# Substitutions in a minibinder against a ParE-like toxin domain-containing protein

Target, a ParE-like toxin domain-containing protein: MNVKFNNAPLWITEKALALLSQFSNSRVIPRRVKNKPLLTLRVNKRWHLLSHNGGKDWQLLTHNDYRNIITQQPEAK

Starting 75-residue binder: NEEEGSDDLSPYSPKSQKRVRKARRRFRKALNAYNASEGSSSKKHARAFDRLVRAARKRKKVVRKAARLARAANQ

Computed backbone of the complex, before any changes:
């Protein structure tokens, strides 16, 4: 598992790691972004985890970066 | 502040403050080592991740104990 933590505060990084551990133990189910092969775990209102590959690798993003990625629709059609 | 696990240590006893600062330092060191291992072998990177997870769990336990002790002292 590769995780990009970026420059998140340590207490956010700790919460993200706890969520990823719960995901690995099947204690939390990530949300699937509609019409995209993206999984998300919400850390809090300002921070999100995003996976492009079914939960194998994750990136820890601010809300703004998260929204920018999920609103950028690749041409799938 | 906004979430549990904020950086304010003033409610905690001096012993608890020392333990929380130590756990934070160890967690930050493990995070830096994990980030630095990205260009290493996948086994070395995975070991760094396991150490990071353990350091994060330790910090959480130390903070929860510090908060419990501070709450009990206020009783």
């Amino acid at each position: 598992m590769n995780v990009k933590f970026n420059n998140a505060p340590l207490w956010i990084t700790e919460k993200a790691l706890a969520l990823l551990s719960q995901f690995s133990n099947s204690r939390v189910i990530p949300r699937r972004v509609k019409n995209k092969p993206l999984l998300t775990l919400r850390v809090n209102k300002r921070w999100h985890l995003l996976s492009h590959n079914g939960g194998k690798d994750w990136q820890l993003l601010t809300h703004n970066d998260y929204r920018n990625i999920i609103t950028q629709q690749p041409e799938a059609k | 502040n906004e979430e549990e696990g904020s950086d304010d240590l003033s409610p905690y006893s001096p012993k608890s403050q020392k333990r929380v600062r130590k756990a934070r330092r160890r967690f930050r060191k493990a995070l830096n080592a994990y980030n630095a291992s990205e260009g290493s072998s996948s086994k070395k990177h995975a070991r760094a991740f396991d150490r990071l997870v353990r350091a994060a769990r330790k910090r959480k336990k130390v903070v929860r104990k510090a908060a419990r002790l501070a709450r009990a002292a206020n009783q």

The site combines the target's N-terminal segment, Met1 to Phe5, with a helical stretch from Leu10 to Ser21. Two binder helices cover this largely hydrophobic surface, while the binder's N-terminal loop reaches target Trp11 and Lys15. Below, residues belong to the binder unless labelled as the target's.

All structures are predicted, and each outcome reflects a computed assessment of the interface rather than a measurement.

## Trial 1: Glu3→Gln + Arg24→Pro

Glu3 rests against target Trp11 and pairs with target Lys15; Arg24 grazes target Leu10. The variant underperforms the start in silico. Gln3 holds no steady contact, and proline may disturb the first helix, so either could be responsible.

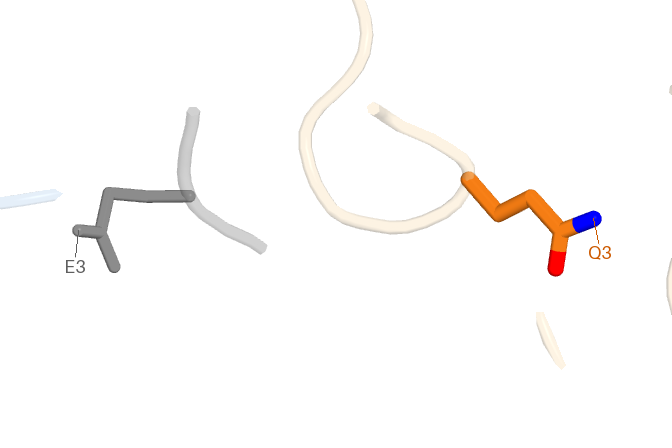
Glu3→Gln, with the old binder overlaid on the new pose: old side chain gray, new orange, and no target residue (otherwise blue) close enough to draw. Each close-up shows one of several predicted models, with close polar atoms joined by dashes; the text goes by what most predictions agree on, which may be fewer bonds.

## Trial 2: Gly5→Asp + Leu31→Val + Tyr34→Ile

Gly5 brushes target Trp11. In the first helix, Leu31 contacts target Phe5 and Thr13, while Tyr34 touches target Phe5 and hydrogen-bonds to target Asn2 and Val3. This is a far poorer predicted binder than the start. Val31 only skims the surface and Ile34 loses the hydrogen bonds, probably outweighing new contacts from Asp5, Arg24 and Asn35.

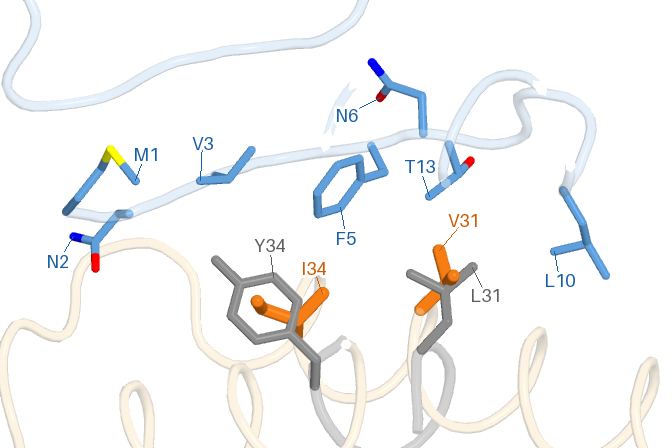
Tyr34→Ile + Leu31→Val near target Asn2, Val3, Phe5 and Thr13.

## Trial 3: Phe27→Leu + Arg59→Ala

Phe27 spans target Leu10, Thr13, Glu14 and Leu17, and Arg59 forms a salt bridge with target Glu14. Predicted binding stays about level. Leu27 keeps target Leu10 and Glu14, and Ala59 touches the latter. A new salt bridge from Arg24 to that glutamate may compensate.

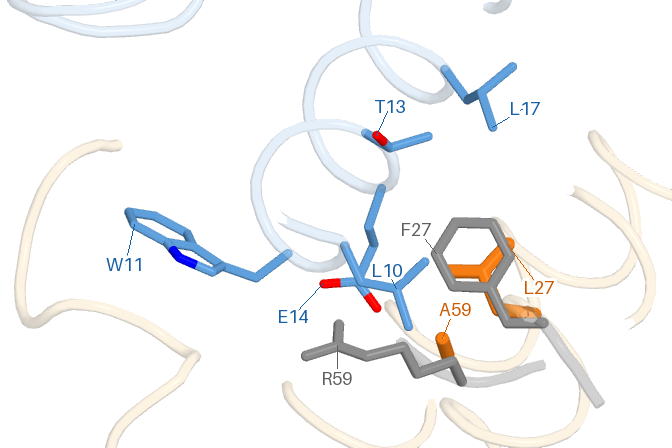
Phe27→Leu + Arg59→Ala beside target Leu10, Thr13, Glu14 and Leu17.

## Trial 4: Glu2→Ser + Arg24→Pro

Glu2 has no stable partner, and Arg24 just reaches target Leu10. The pair underperforms in silico. Contacts at both positions are unchanged, though Ala56 leaves target Leu17. Both Pro24 variants fall behind, suggesting that the helix suffers from proline's missing backbone NH.

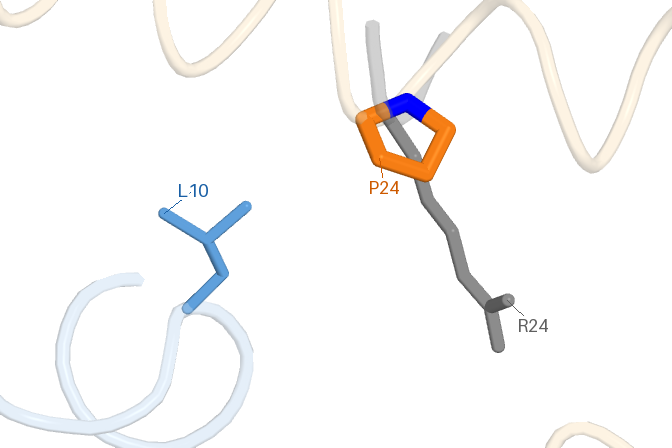
Arg24→Pro beside target Leu10.

## Trial 5: Phe49→Val

Phe49, in the second helix, lies against target Met1, Val3 and Leu17. Valine makes a much poorer predicted binder. It retains only a glancing contact with target Met1 and seems too short to cover this hydrophobic patch.

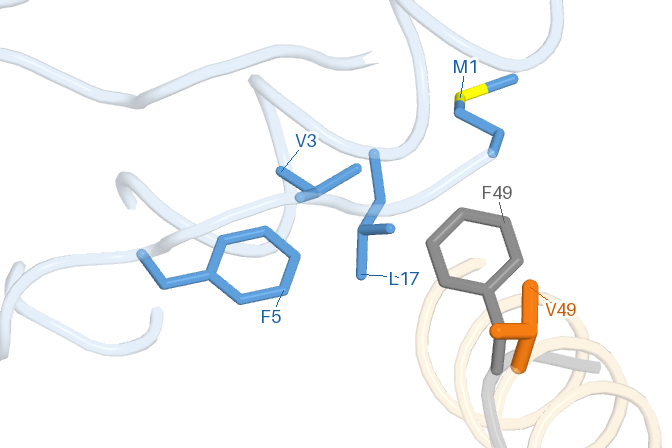
Phe49→Val among target Met1, Val3, Phe5 and Leu17.

## Trial 6: Glu3→Asp + Ala33→Gly

Glu3 engages target Trp11 and Lys15, whereas Ala33 makes no lasting contact. The computed result is comparable to the start. Asp3 stays against target Trp11 without the salt bridge, which therefore looks dispensable.

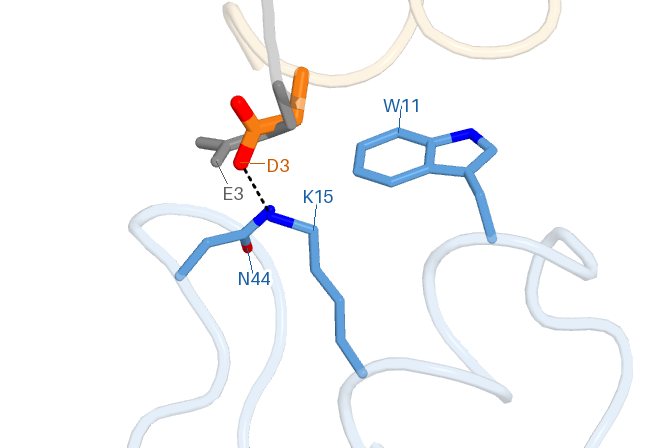
Glu3→Asp near target Trp11, Lys15 and Asn44.

## Trial 7: His45→Leu

His45, in the second helix, hydrogen-bonds to target Asn2. Leucine outperforms it in silico, giving a new best design so far. Leu45 leans against target Asn2, and Tyr34 gains a hydrogen bond to the backbone of target Met1, although Ala56 loses target Leu17. A nonpolar neighbour may help the target's N-terminus settle against the binder.

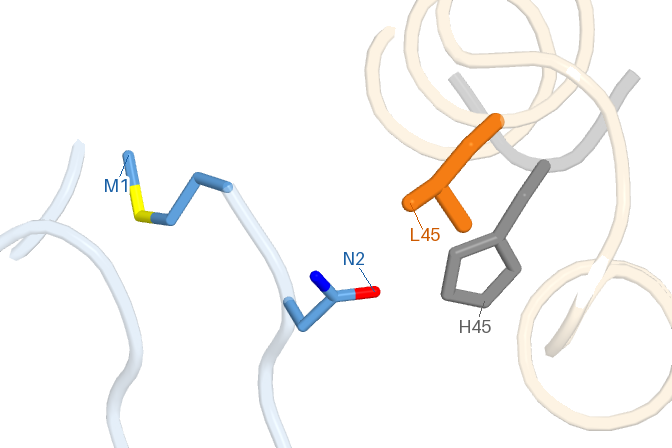
His45→Leu beside target Met1 and Asn2.

## Trial 8: Phe49→Arg + Ala56→Thr

In the Leu45 design, Phe49 contacts target Leu17 and Ala56 contacts target Glu14. The variant badly underperforms that design in silico, and no reliable pose emerges. Charge on a hydrophobic patch is a plausible cause, though Thr56 could also crowd the interface.

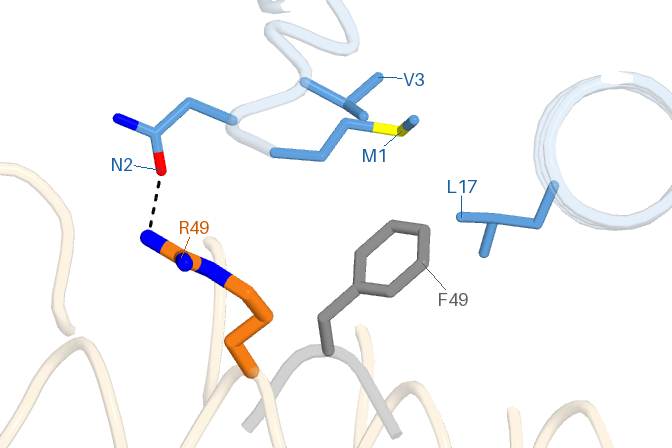
Phe49→Arg with target Met1, Asn2, Val3 and Leu17.

## Trial 9: Tyr34→Glu

Tyr34 hydrogen-bonds to the backbone of target Met1 and Val3 and covers target Val3 and Phe5. Glutamate yields a far poorer predicted binder. Its placement is too uncertain to read contacts, but a charged chain presumably cannot replace the ring and hydroxyl.

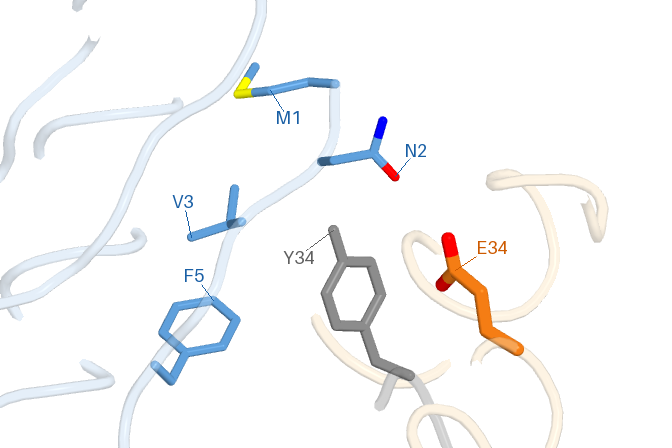
Tyr34→Glu, overlaid on the earlier pose, with target Met1, Asn2, Val3 and Phe5.

## Trial 10: Glu2→Arg + Phe49→Thr

Glu2 lightly touches target Trp11, and Phe49 meets target Leu17. In silico, this underperforms the best design so far. Neither new residue holds a contact, and Tyr34 loses its bond to target Met1. The pattern fits a need for hydrophobic bulk at position 49, although Arg2 may contribute.

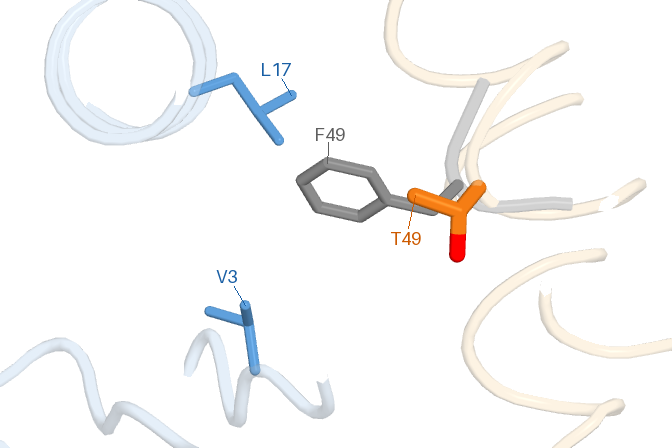
Phe49→Thr near target Val3 and Leu17.

## Trial 11: Glu3→Gly + Asp7→Pro

In the loop, Glu3 sits against target Trp11 and Asp7 has no consistent partner. The prediction hardly moves. Gly3 only brushes the tryptophan and Pro7 remains unengaged, suggesting that these positions contribute little in this design.

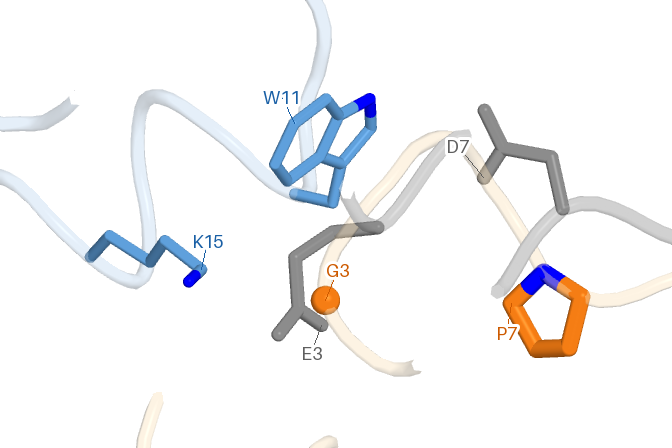
Glu3→Gly + Asp7→Pro near target Trp11 and Lys15.

## Trial 12: Glu2→Trp + Glu3→Val + Leu52→Val

Both glutamates lie by target Trp11, while Leu52, in the second helix, bridges target Phe5 and Leu17. The combination underperforms by a wide margin in silico. Trp2 grazes target Arg46 and Val3 keeps target Trp11, but Val52 no longer reaches target Phe5. That gap is the likeliest cause, though it is not isolated.

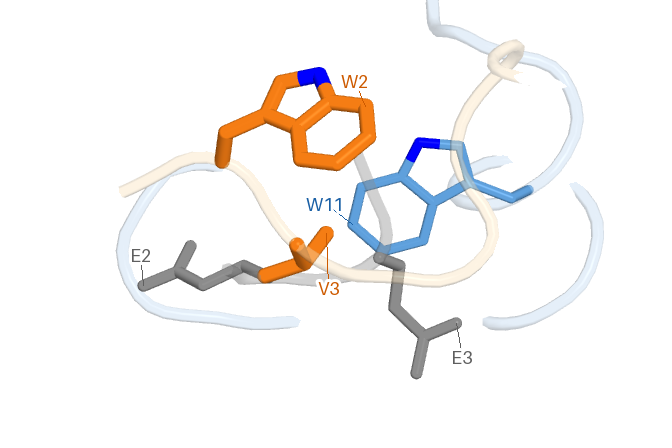
Glu2→Trp + Glu3→Val by target Trp11, with the old binder overlaid on the new pose.

## Trial 13: Glu3→Asp

Glu3, which contacts target Trp11, now changes alone. Predicted binding is essentially unchanged. Asp3 keeps the contact, so the shorter side chain apparently suffices.

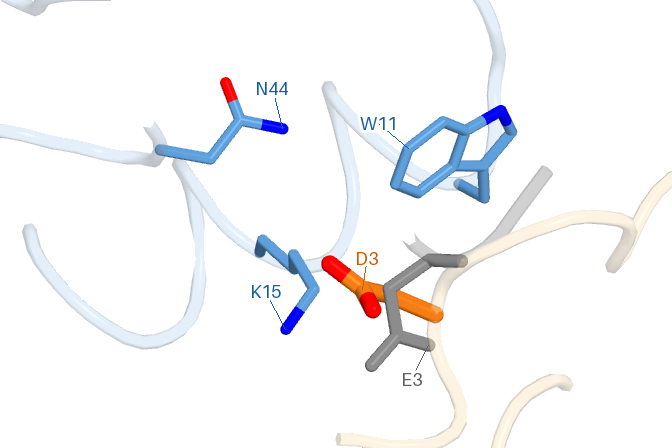
Glu3→Asp with target Trp11, Lys15 and Asn44.

## Trial 14: Glu4→Phe

Glu4 makes only passing contact with target Trp11. The variant roughly matches the best design so far in silico. Phe4 sits more fully against the tryptophan, showing that an added contact need not improve the prediction.

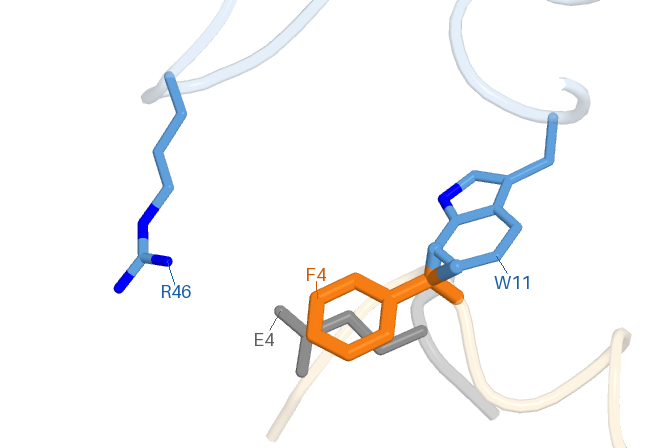
Glu4→Phe near target Trp11 and Arg46.

## Trial 15: Glu2→Asp + Tyr34→Phe + Leu52→Arg

Glu2 skims target Trp11, Tyr34 bonds to the target's N-terminal backbone, and Leu52 contacts target Phe5 and Leu17. A much poorer predicted binder results, with no dependable pose. Removing the hydroxyl, burying a charge, or both could explain it.

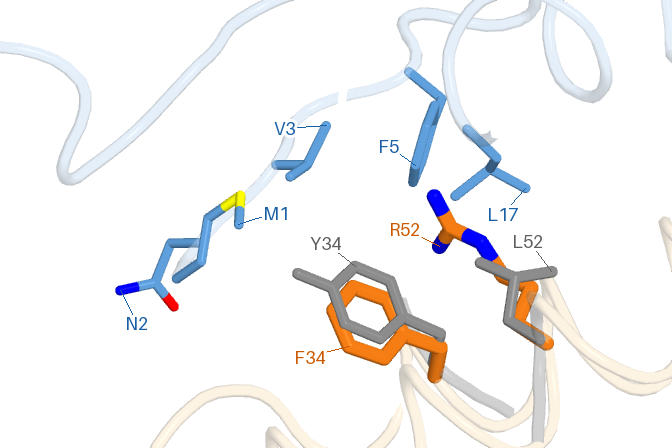
Tyr34→Phe + Leu52→Arg, overlaid on the earlier pose, with target Met1, Val3, Phe5 and Leu17.

## Trial 16: Glu2→Asp + Asp7→Trp + Arg28→Ile

Glu2 brushes target Trp11, Asp7 is unengaged, and Arg28 lies against target Leu10. The trio outperforms the Leu45 design in silico and is carried forward. Asp2 has no steady contact, Trp7 covers target Leu10, Trp11 and Glu14, and Ile28 keeps target Leu10. More hydrophobic surroundings for that leucine may help, but no single substitution can take the credit.

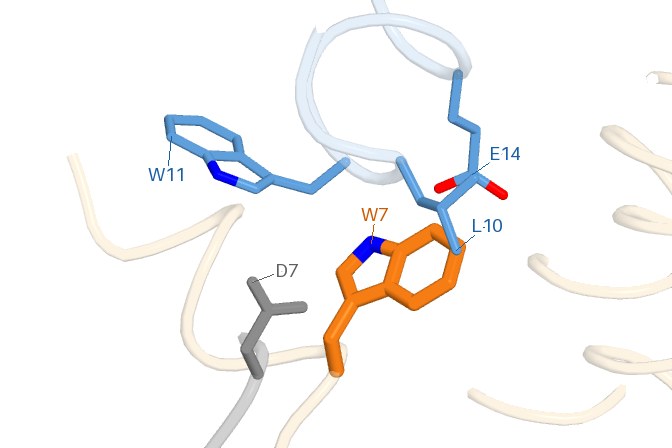
Asp7→Trp beside target Leu10, Trp11 and Glu14.

## Trial 17: Leu45→His

Leu45 rests against target Asn2. Restoring histidine gives a poorer predicted binder, so leucine stays. His45 recovers its hydrogen bond to target Asn2, while Phe49 loses target Leu20. In both backgrounds, nonpolar packing seems to suit this spot better than that bond.

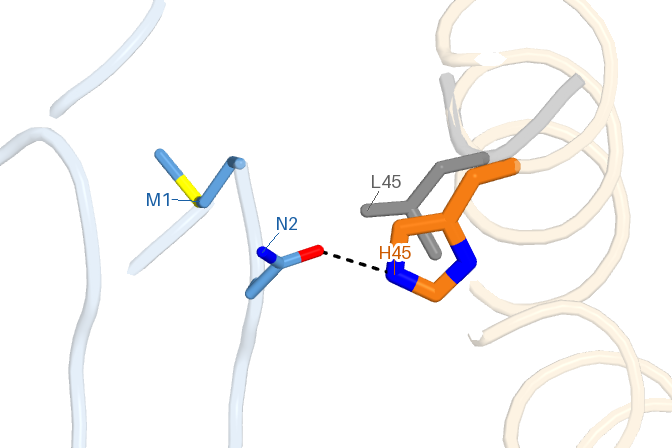
Leu45→His beside target Met1 and Asn2.

## Trial 18: Glu4→Phe + Leu31→Val + Leu52→Ile

Glu4 contacts target Trp11. Both leucines meet target Phe5, with Leu31 also reaching target Thr13 and Leu52 target Leu17. The variant underperforms heavily in silico and cannot be placed confidently. Since Phe4 is tolerated in trial 14, suspicion falls on the β-branched replacements, which differ from leucine in shape and favor helices less.

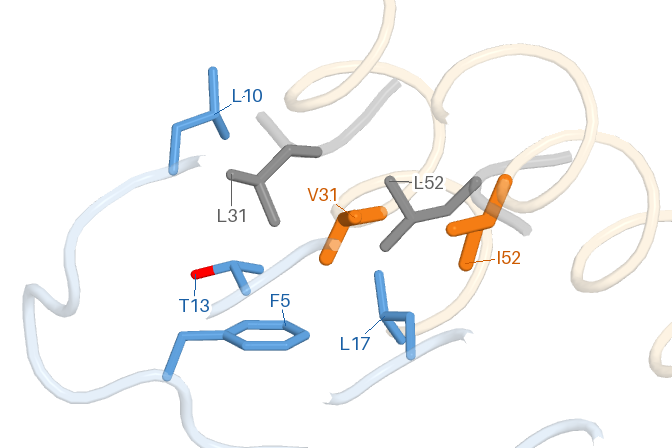
Leu31→Val + Leu52→Ile with target Phe5, Leu10, Thr13 and Leu17.

## Trial 19: Trp7→Asp + Arg24→Asn

Trp7 covers target Leu10, Trp11 and Glu14, while Arg24 has no stable contact. This pair outperforms the best design so far in silico and is kept. Asp7 now touches target Leu10 and Trp11 and hydrogen-bonds to their backbone, possibly capping the start of the target helix. Asn24 also meets target Leu10. Asp7 lacks these bonds in earlier designs, so any benefit probably depends on the other substitutions.

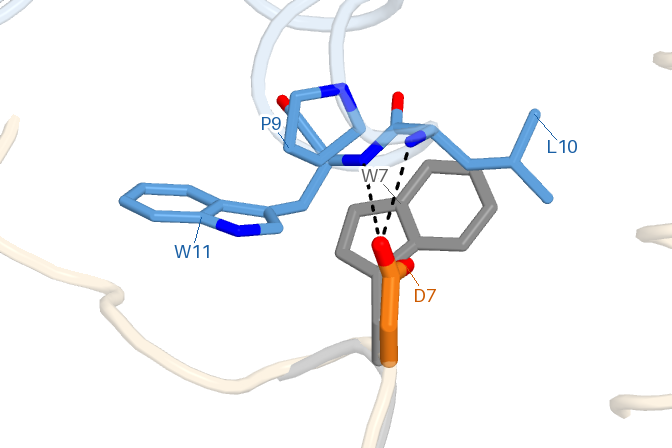
Trp7→Asp by target Pro9, Leu10 and Trp11, with the old binder overlaid on the new pose.

## The resulting design

Trial 19 gives the best design overall, a far better predicted binder than the start. It carries Glu2→Asp + Arg24→Asn + Arg28→Ile + His45→Leu, and its interface is modelled with confidence.

Final sequence: NDEEGSDDLSPYSPKSQKRVRKANRRFIKALNAYNASEGSSSKKLARAFDRLVRAARKRKKVVRKAARLARAANQ

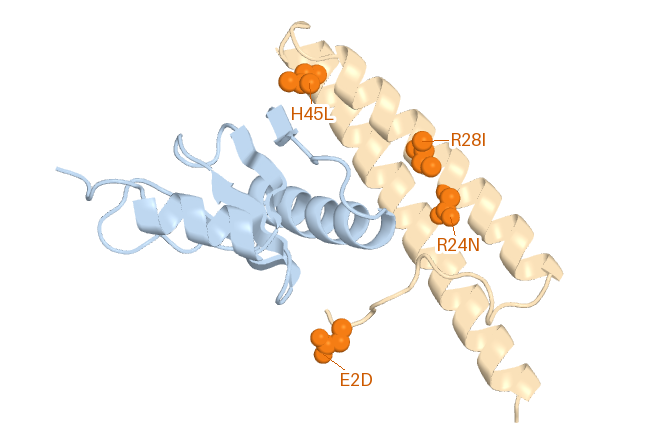
The final complex, with the target pale blue, the binder pale orange, and side chains that differ from the start as orange spheres.

## What this target wants from a binder

The predictions favor a hydrophobic core: Leu31 and Leu52 against target Phe5, and Phe49 across target Met1, Leu17 and Leu20. Tyr34 adds both a ring against target Phe5 and hydrogen bonds to the target's N-terminal backbone. Nearby, leucine is preferred over histidine at position 45.

Around target Leu10, the favored combination is Asp7, Asn24 and Ile28, though their separate contributions are unresolved. Phe27 and Arg59 contact target Glu14 but tolerate joint replacement by leucine and alanine. Loop positions 3 and 4 also look permissive.

The predictions argue against proline at 24, smaller or charged residues at 34 and 49, β-branched residues at 31 and 52, and arginine at 52. That evidence is firmest at 34 and 49, where single substitutions isolate the effect.